Sequence variants of a minibinder against a WXG100 family type VII secretion target from Actinocatenispora

Target sequence: MLAGSTVDLSGVLGTLRDRYAEVLFAHRRAATGDPVALRAAGRTHHTQADRIDGAATDLADRTLSDDWTGPAATAYRQWAGTLGRDLAGCSTVLRRQSDVLSGAADALESAASDIDRLRGEFDRQFASLVASAGSVPVDQVGAVLTSARSLGDAYLTAAGTVSTALGRALGALAA

Starting minibinder, 68 residues: MIWILRSKKNPKKFYPLPFDTDDPEEVLSLMRSMVSAFREQGKKSPLLEFLEEIVEDEDIEVFVKDFN

Here is the predicted structure of the unmutated complex.
């Protein structure tokens, strides 16, 4: 053990930073999805539901006056009632699907925002460690490397938690 | 506008639906979406049976009855 000797760890810590940043970026890519396309599909479902509701309303408006009676009038009203209920059922499903698509878009954007925040915090904290790494006493090299790995591992764990929560949120919407 | 959805294999089967559109591609898109919606509900209905017959067999004939 050489007292007073120092080591330049900035290169090694830069390599560690880059490796952790790559994994954090992989989490970010997994949260990208396509919220714009999901919301566009949601608007399409909503528009289709509006068309179906309009058809159901127009069908109801074309119902014969209550002056028309007899077996033919009864059969027509029963047919129109059944068709109207079928259309309403379709409209309800399409609106629910629109909500699911919007919810998926929201979940992706929320996860992406959280991971970007974690990446920014990681970059700042690791940069502070690298800035002090140009002259590290030899007997402190192990402690500095352990601190760098602990920092990186904490952020990988946090990003993994976000990714798991995203997967659960998307899975719950699909059920 | 009133659209007539008619089976080519059984021309006596048809459904007049008053969709507010003049685009036949939008009507076809609505038909496919309605089939998907009925299947998700797991419900039987005369409209679903009709739509499944014409959509699944690619036996679709869509008429526009436009009254000016």
């Amino acid at each position: 053990m050489l007292a007073g000797s120092t080591v330049d760890l900035s290169g090694v810590l830069g390599t560690l930073r880059d490796r952790y940043a790559e994994v954090l970026f992989a989490h970010r890519r997994a949260a990208t999805g396509d919220p714009v396309a999901l919301r566009a599909a949601g608007r399409t479902h909503h528009t289709q539901a509006d068309r179906i509701d309009g058809a159901a309303t127009d069908l109801a408006d074309r119902t014969l006056s209550d002056d028309w009676t007899g077996p033919a009038a009864t059969a027509y009203r029963q047919w129109a009632g059944t068709l109207g209920r079928d259309l309403a059922g379709c409209s309800t499903v399409l609106r629910r699907q629109s909500d699911v698509l919007s919810g998926a878009a929201d979940a992706l954007e929320s996860a992406a925002s959280d991971i970007d925040r974690l990446r920014g915090e990681f970059d700042r904290q690791f940069a502070s460690l690298v800035a002090s790494a140009g002259s590290v006493p030899v007997d402190q090299v192990g402690a500095v490397l352990t601190s760098a790995r602990s920092l990186g591992d904490a952020y990988l764990t946090a990003a993994g938690t976000v990714s798991t929560a995203l997967g659960r949120a998307l899975g719950a919407l699909a059920a | 506008m009133i659209w007539i959805l008619r089976s080519k294999k059984n021309p006596k089967k048809f459904y007049p639906l008053p969709f507010d559109t003049d685009d036949p591609e939008e009507v076809l898109s609505l038909m496919r979406s309605m089939v998907s919606a009925f299947r998700e509900q797991g419900k039987k209905s005369p409209l679903l049976e009709f739509l499944e017959e014409i959509v699944e067999d690619e036996d679709i004939e869509v008429f526009v009855k436009d009254f000016n």

All structures and changes in binding described here were computed, and none was measured.

1. The Tyr15Val/Phe38Trp variant showed greatly reduced predicted binding, and its complex could not be modelled reliably. In the starting design, binder Tyr15 lay on a strand against target Leu83, and Phe38, in the first helix, met target Asp86 and Cys90. Valine may have been too short or tryptophan too bulky. The starting design remained the current lead.

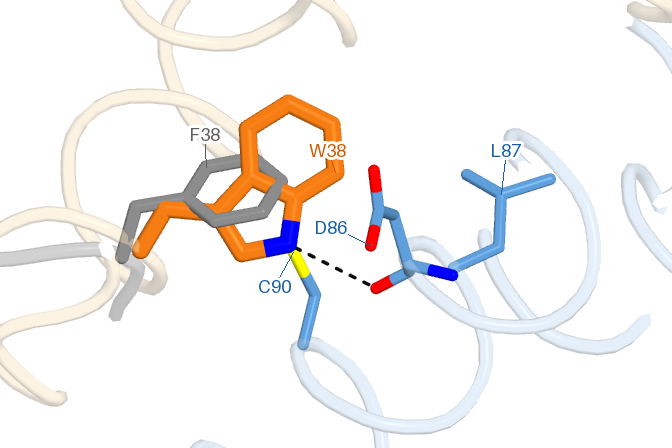
Phe38Trp beside target Asp86, Leu87 and Cys90, with the old side chain gray, the new one orange and target residues blue. Each close-up shows one of several predicted models, with close polar atoms joined by dashes; the text follows the consensus of the predictions, so the two can differ.

2. In the presence of Asp20Asn, Ser29Ala, Glu40Gly and Ser45Leu, predicted binding appeared sharply diminished, with no dependable docking. Binder Ser29 and Ser45 had hydrogen-bonded to target Gln48 and Asp86, respectively, while Glu40 had formed a salt bridge with target Arg96 and a hydrogen bond with Gln97. Their replacements lacked the necessary polar groups, a plausible cause. Binder Asp20 had bonded to target Arg51 through the backbone, which asparagine could in principle still do.

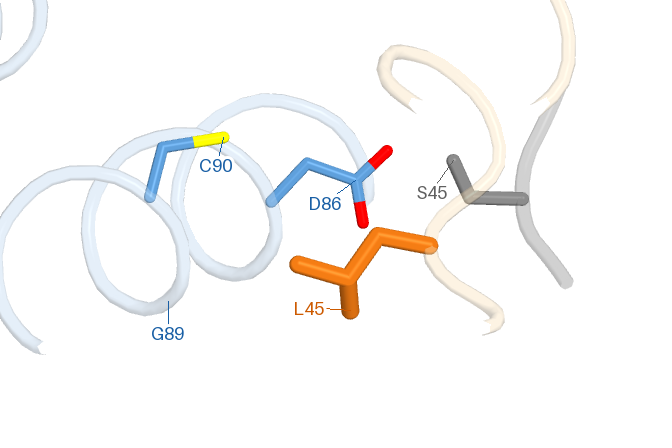
Ser45Leu near target Asp86, Gly89 and Cys90.

3. For Asp20Leu, Ser29Gln, Ala37Leu and Glu40Ser, the computed verdict was strongly unfavorable. The binder's placement became uncertain, so only the old contacts offered clues. Binder Ala37 had sat against target Cys90 and Val93, where leucine may not have fitted. Serine at position 40 could not replace the charge pairing with target Arg96, and the other mutations may have disturbed the hydrogen bonds to target Arg51 and Gln48.

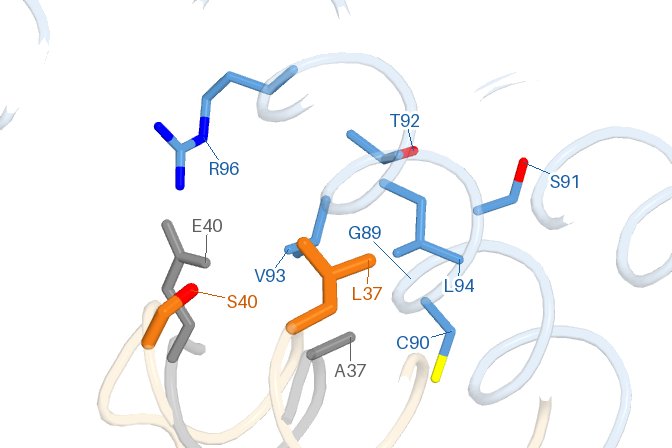
Ala37Leu and Glu40Ser, laid onto the earlier design's pose, near target Cys90, Val93 and Arg96.

4. The models suggested that Phe38Asn with Leu47Lys left affinity lower, and they gave no trustworthy arrangement of the complex. Binder Phe38 had covered target Asp86 and Cys90, and Leu47, in the second helix, had grazed target Leu83, Asp86 and Leu87. Polar side chains probably suited this largely greasy patch poorly, even with an aspartate available to pair with the lysine.

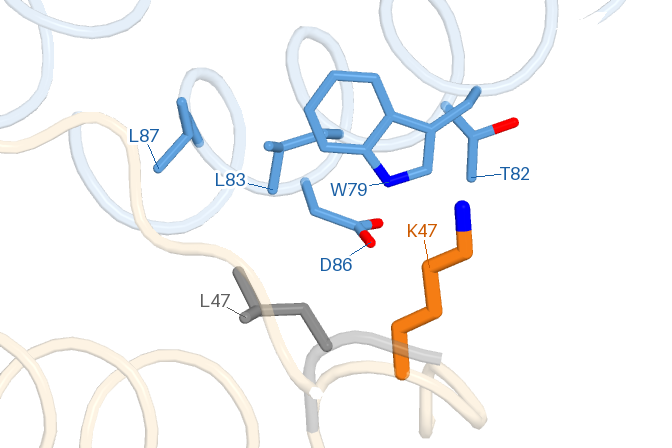
Leu47Lys near target Leu83, Asp86 and Leu87.

5. Introducing Leu17Tyr and Met34Lys greatly decreased predicted affinity, and no clear binding mode emerged. Binder Leu17 had rested on target Leu83, and Met34 had reached from the first helix to target Ile52 and Cys90. Burying a lysine charge there would be costly, and the larger tyrosine may also have fitted badly.

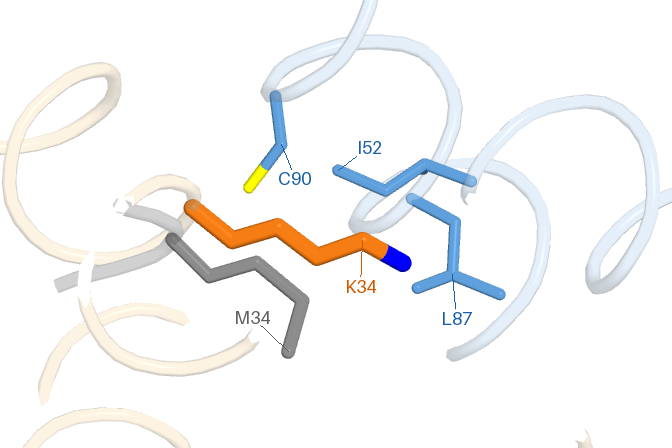
Met34Lys, laid onto the earlier design's pose, near target Ile52, Leu87 and Cys90.

6. The Glu26Lys/Ala37Glu/Glu40Tyr/Gln41Tyr variant showed much weaker predicted binding and could not be placed with confidence. These first-helix mutations removed the acids that had paired with target Arg51 (binder Glu26) and Arg96 (binder Glu40). They also put a charge and a large ring where binder Ala37 and Gln41 had touched target Val93. Any of these changes could have contributed.

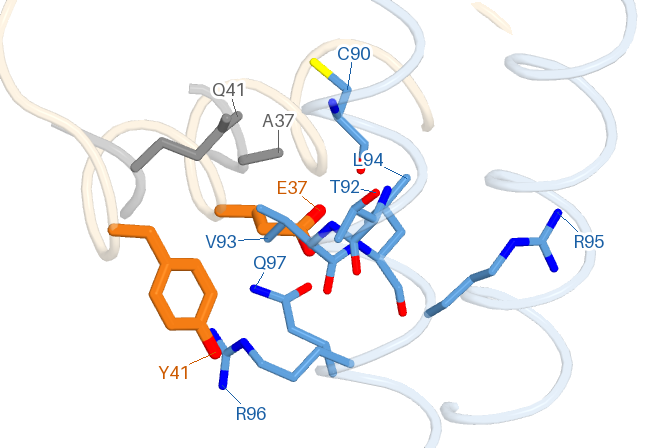
Gln41Tyr and Ala37Glu, laid onto the earlier design's pose, near target Cys90, Val93 and Arg96.

7. With Thr21Ile, Phe38Leu, Gln41Met and Ile60Pro present, predicted binding appeared enhanced, and this variant became the current lead. In a binder loop, Ile21 lay against target Arg51, which threonine had only brushed, although binder Leu30 lost its contact with that arginine. Binder Leu38 kept target Cys90 but left Asp86, and Met41 covered target Gly89 and Val93 as glutamine had. Position 60 had no persistent target contact before or after. A better nonpolar match to Val93 and to the hydrocarbon stem of Arg51 may have helped, but no mutation could be credited individually.

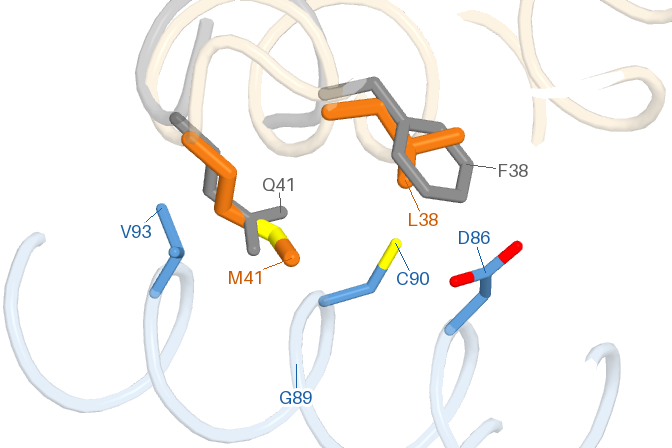
Gln41Met and Phe38Leu near target Asp86, Gly89, Cys90 and Val93.

8. The computed verdict on Leu17Met with Pro18Ile was unfavorable. Binder Met17 did not maintain leucine's contact with target Leu83. In the adjoining loop, Ile18 kept target Asp58 but exchanged Ala55 for Arg62, and binder Phe19 lost contact with target Ile52. Reduced nonpolar packing, perhaps together with the loss of proline's rigidity, offered a likely explanation.

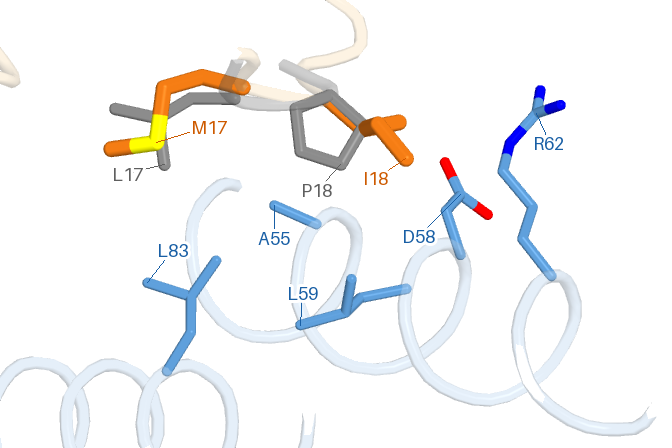
Pro18Ile and Leu17Met near target Ala55, Asp58, Arg62 and Leu83.

9. It seemed from the models that Ile21Arg with Glu26Arg left affinity lower. Binder Arg21 gave up isoleucine's contact with target Arg51, and Arg26 placed a positive charge beside that same residue, where glutamate had made a salt bridge. Binder Asp22 formed a new salt bridge with it, apparently too little to offset the repulsion and lost packing.

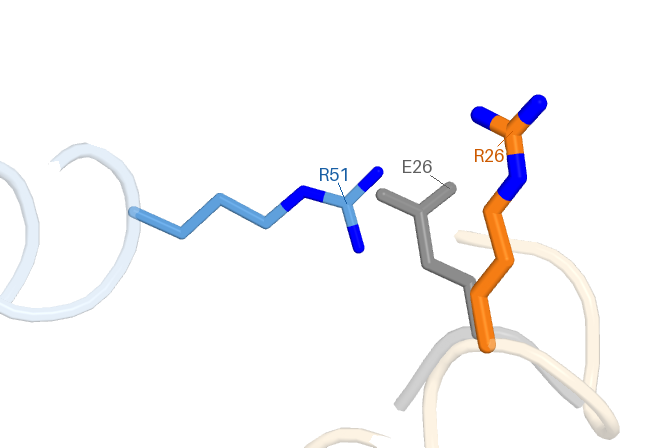
Glu26Arg beside target Arg51.

10. Introducing Glu26Arg and Met41Ser into the current lead sharply decreased predicted affinity and left the docking unresolved. The charge facing target Arg51 was again reversed, and serine was probably too small and polar to cover target Gly89 and Val93 as methionine had. The fall exceeded that of variant 9, hinting at a role for Met41, although the two variants also differed at position 21.

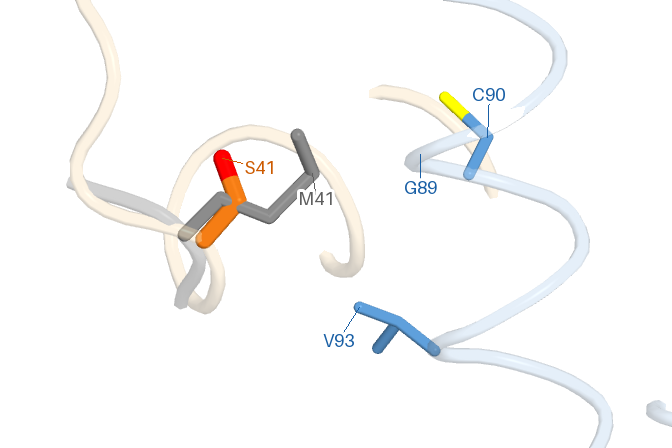
Met41Ser near target Gly89, Cys90 and Val93.

11. The Leu17Phe/Leu30Tyr variant showed a large reduction in predicted binding and yielded no credible complex. Binder Leu17 had met target Leu83, and Leu30, in the first helix, had nestled against target Gln48 and Ile52. Rigid aromatic rings may have been the wrong shape for one or both sites.

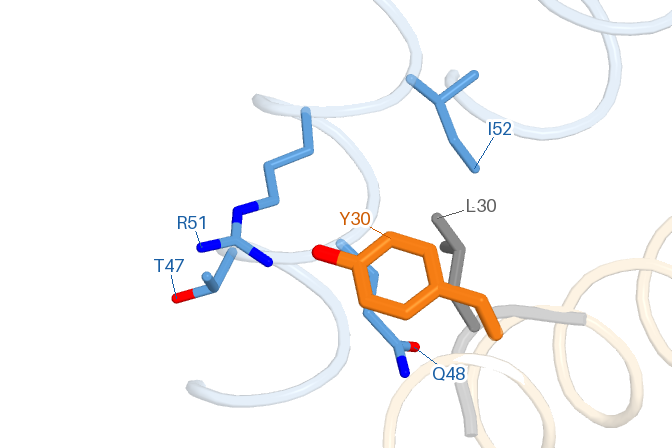
Leu30Tyr near target Gln48, Arg51 and Ile52.

12. In the presence of Pro16Glu and Val64Phe, predicted binding appeared enhanced, and both were carried forward in the current lead. Binder Glu16 lost proline's contact with target Trp79, and position 64, in the third strand, had no lasting target contact with either side chain. Binder Leu38 gained contact with target Asp86, while Phe19 moved off target Ile52. These shifts did not explain the gain. Both mutations lay in strands, so an effect on the binder's own fold was possible.

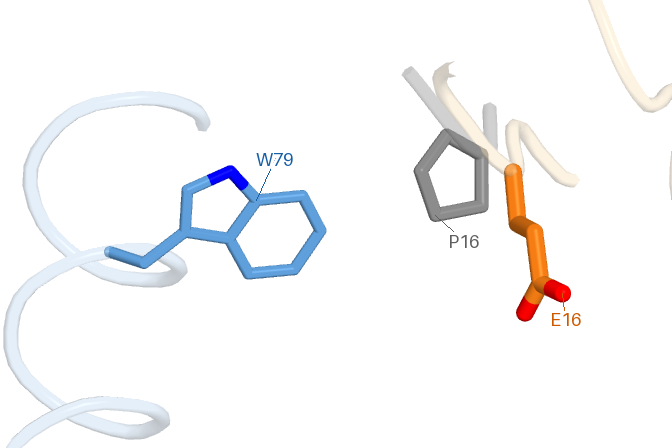
Pro16Glu beside target Trp79.

13. For Pro18Met, Asp20Trp, Ser29Leu and Met34Arg, the computed verdict was heavily unfavorable, with no reliable binding geometry. Binder Pro18 had lain against target Ala55 and Asp58, and Asp20 had made the backbone bond to Arg51, so enlarging both may have distorted their loop. Leu29 could not reproduce serine's hydrogen bond to target Gln48, and Arg34 brought a charge to the nonpolar site at target Ile52 and Cys90.

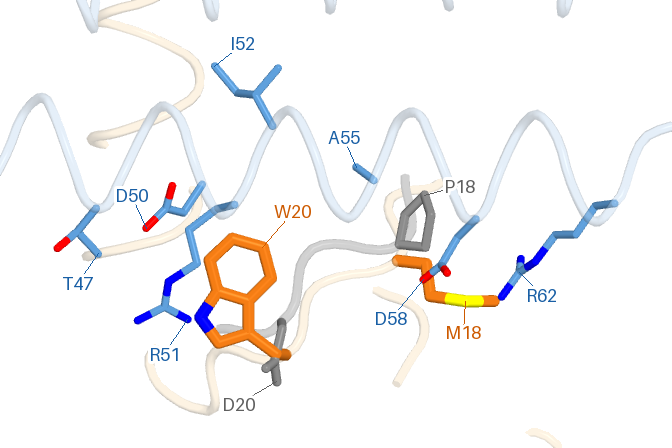
Pro18Met and Asp20Trp, laid onto the earlier design's pose, near target Arg51, Ala55 and Asp58.

14. The models suggested that Met31Leu with Phe50Leu left affinity higher, and this variant became the current lead. Neither position, in the binder's first and second helices respectively, touched the target consistently before or after. Interface contacts therefore gave no explanation, though altered packing within the binder might have played a part.

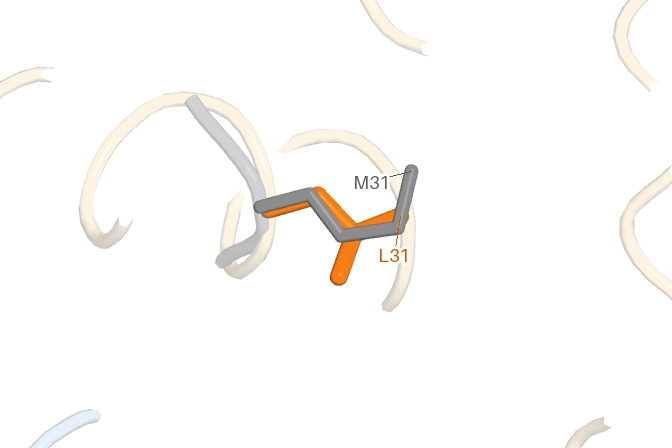
Met31Leu, with no target residue close enough to be drawn.

15. Introducing Glu16Ala and Glu40Pro greatly decreased predicted affinity, and the binder no longer had a well-defined position. Binder Glu16 had made no sustained target contact, whereas Glu40 had held target Arg96 and Gln97. Proline could make neither bond and tends to disrupt helices, making it the likelier cause, although it was not tested alone.

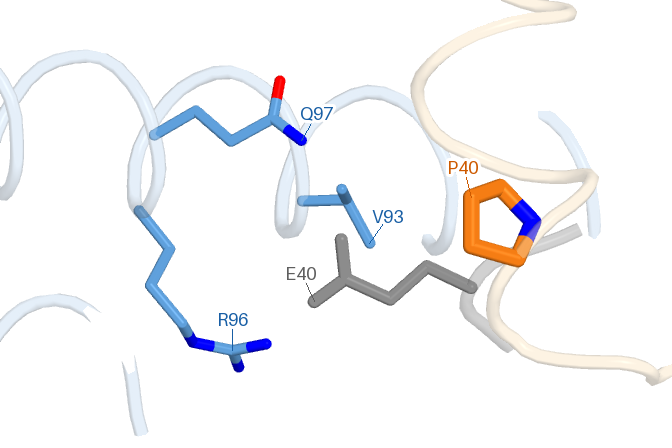
Glu40Pro near target Val93, Arg96 and Gln97.

The best design overall was variant 14, carrying Pro16Glu, Thr21Ile, Met31Leu, Phe38Leu, Gln41Met, Phe50Leu, Ile60Pro and Val64Phe. Its interface was modelled with confidence, and it was predicted to bind far better than the starting design.

Final sequence: MIWILRSKKNPKKFYELPFDIDDPEEVLSLLRSMVSALREMGKKSPLLELLEEIVEDEDPEVFFKDFN

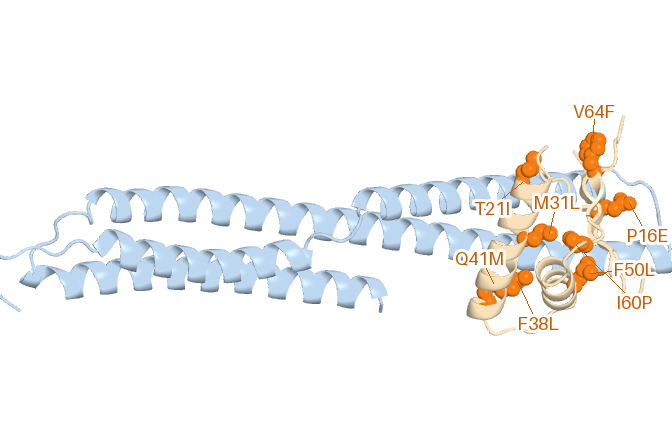
The final complex, with the target pale blue, the binder pale orange and side chains that differ from the start as orange spheres.

Because mutations always came in groups, the preferences at individual positions remained inferences. The predictions favored a closely fitted nonpolar face against the target's helices. In the binder's first helix, this comprised Leu30 and Met34 at target Ile52, a small Ala37 and an aliphatic Leu38 at Cys90, and Met41 over Gly89 and Val93. Binder Tyr15, Leu17 and Leu47 covered target Leu83, with Tyr15 also reaching Trp79. In the binder's loop, Pro18 and Phe19 met target Ala55, Phe19 again touched Ile52, and Ile21 lay along Arg51.

Around this face, the predictions favored acids at binder positions 26 and 40, paired with target Arg51 and Arg96, with Glu40 also bonding to Gln97. The final design likewise kept hydrogen bonds from binder Ser29 and Ser33 to target Gln48, and the backbone bond from Asp20 to Arg51. The predictions argued against positive charge near target Arg51, charged residues at binder positions 34, 37 and 47, aromatic replacements for Leu17, Leu30 or the residue at 41, and any of the tested substitutes for Glu40. They also favored attention to residues outside the interface, since one predicted gain came entirely from positions without lasting target contact.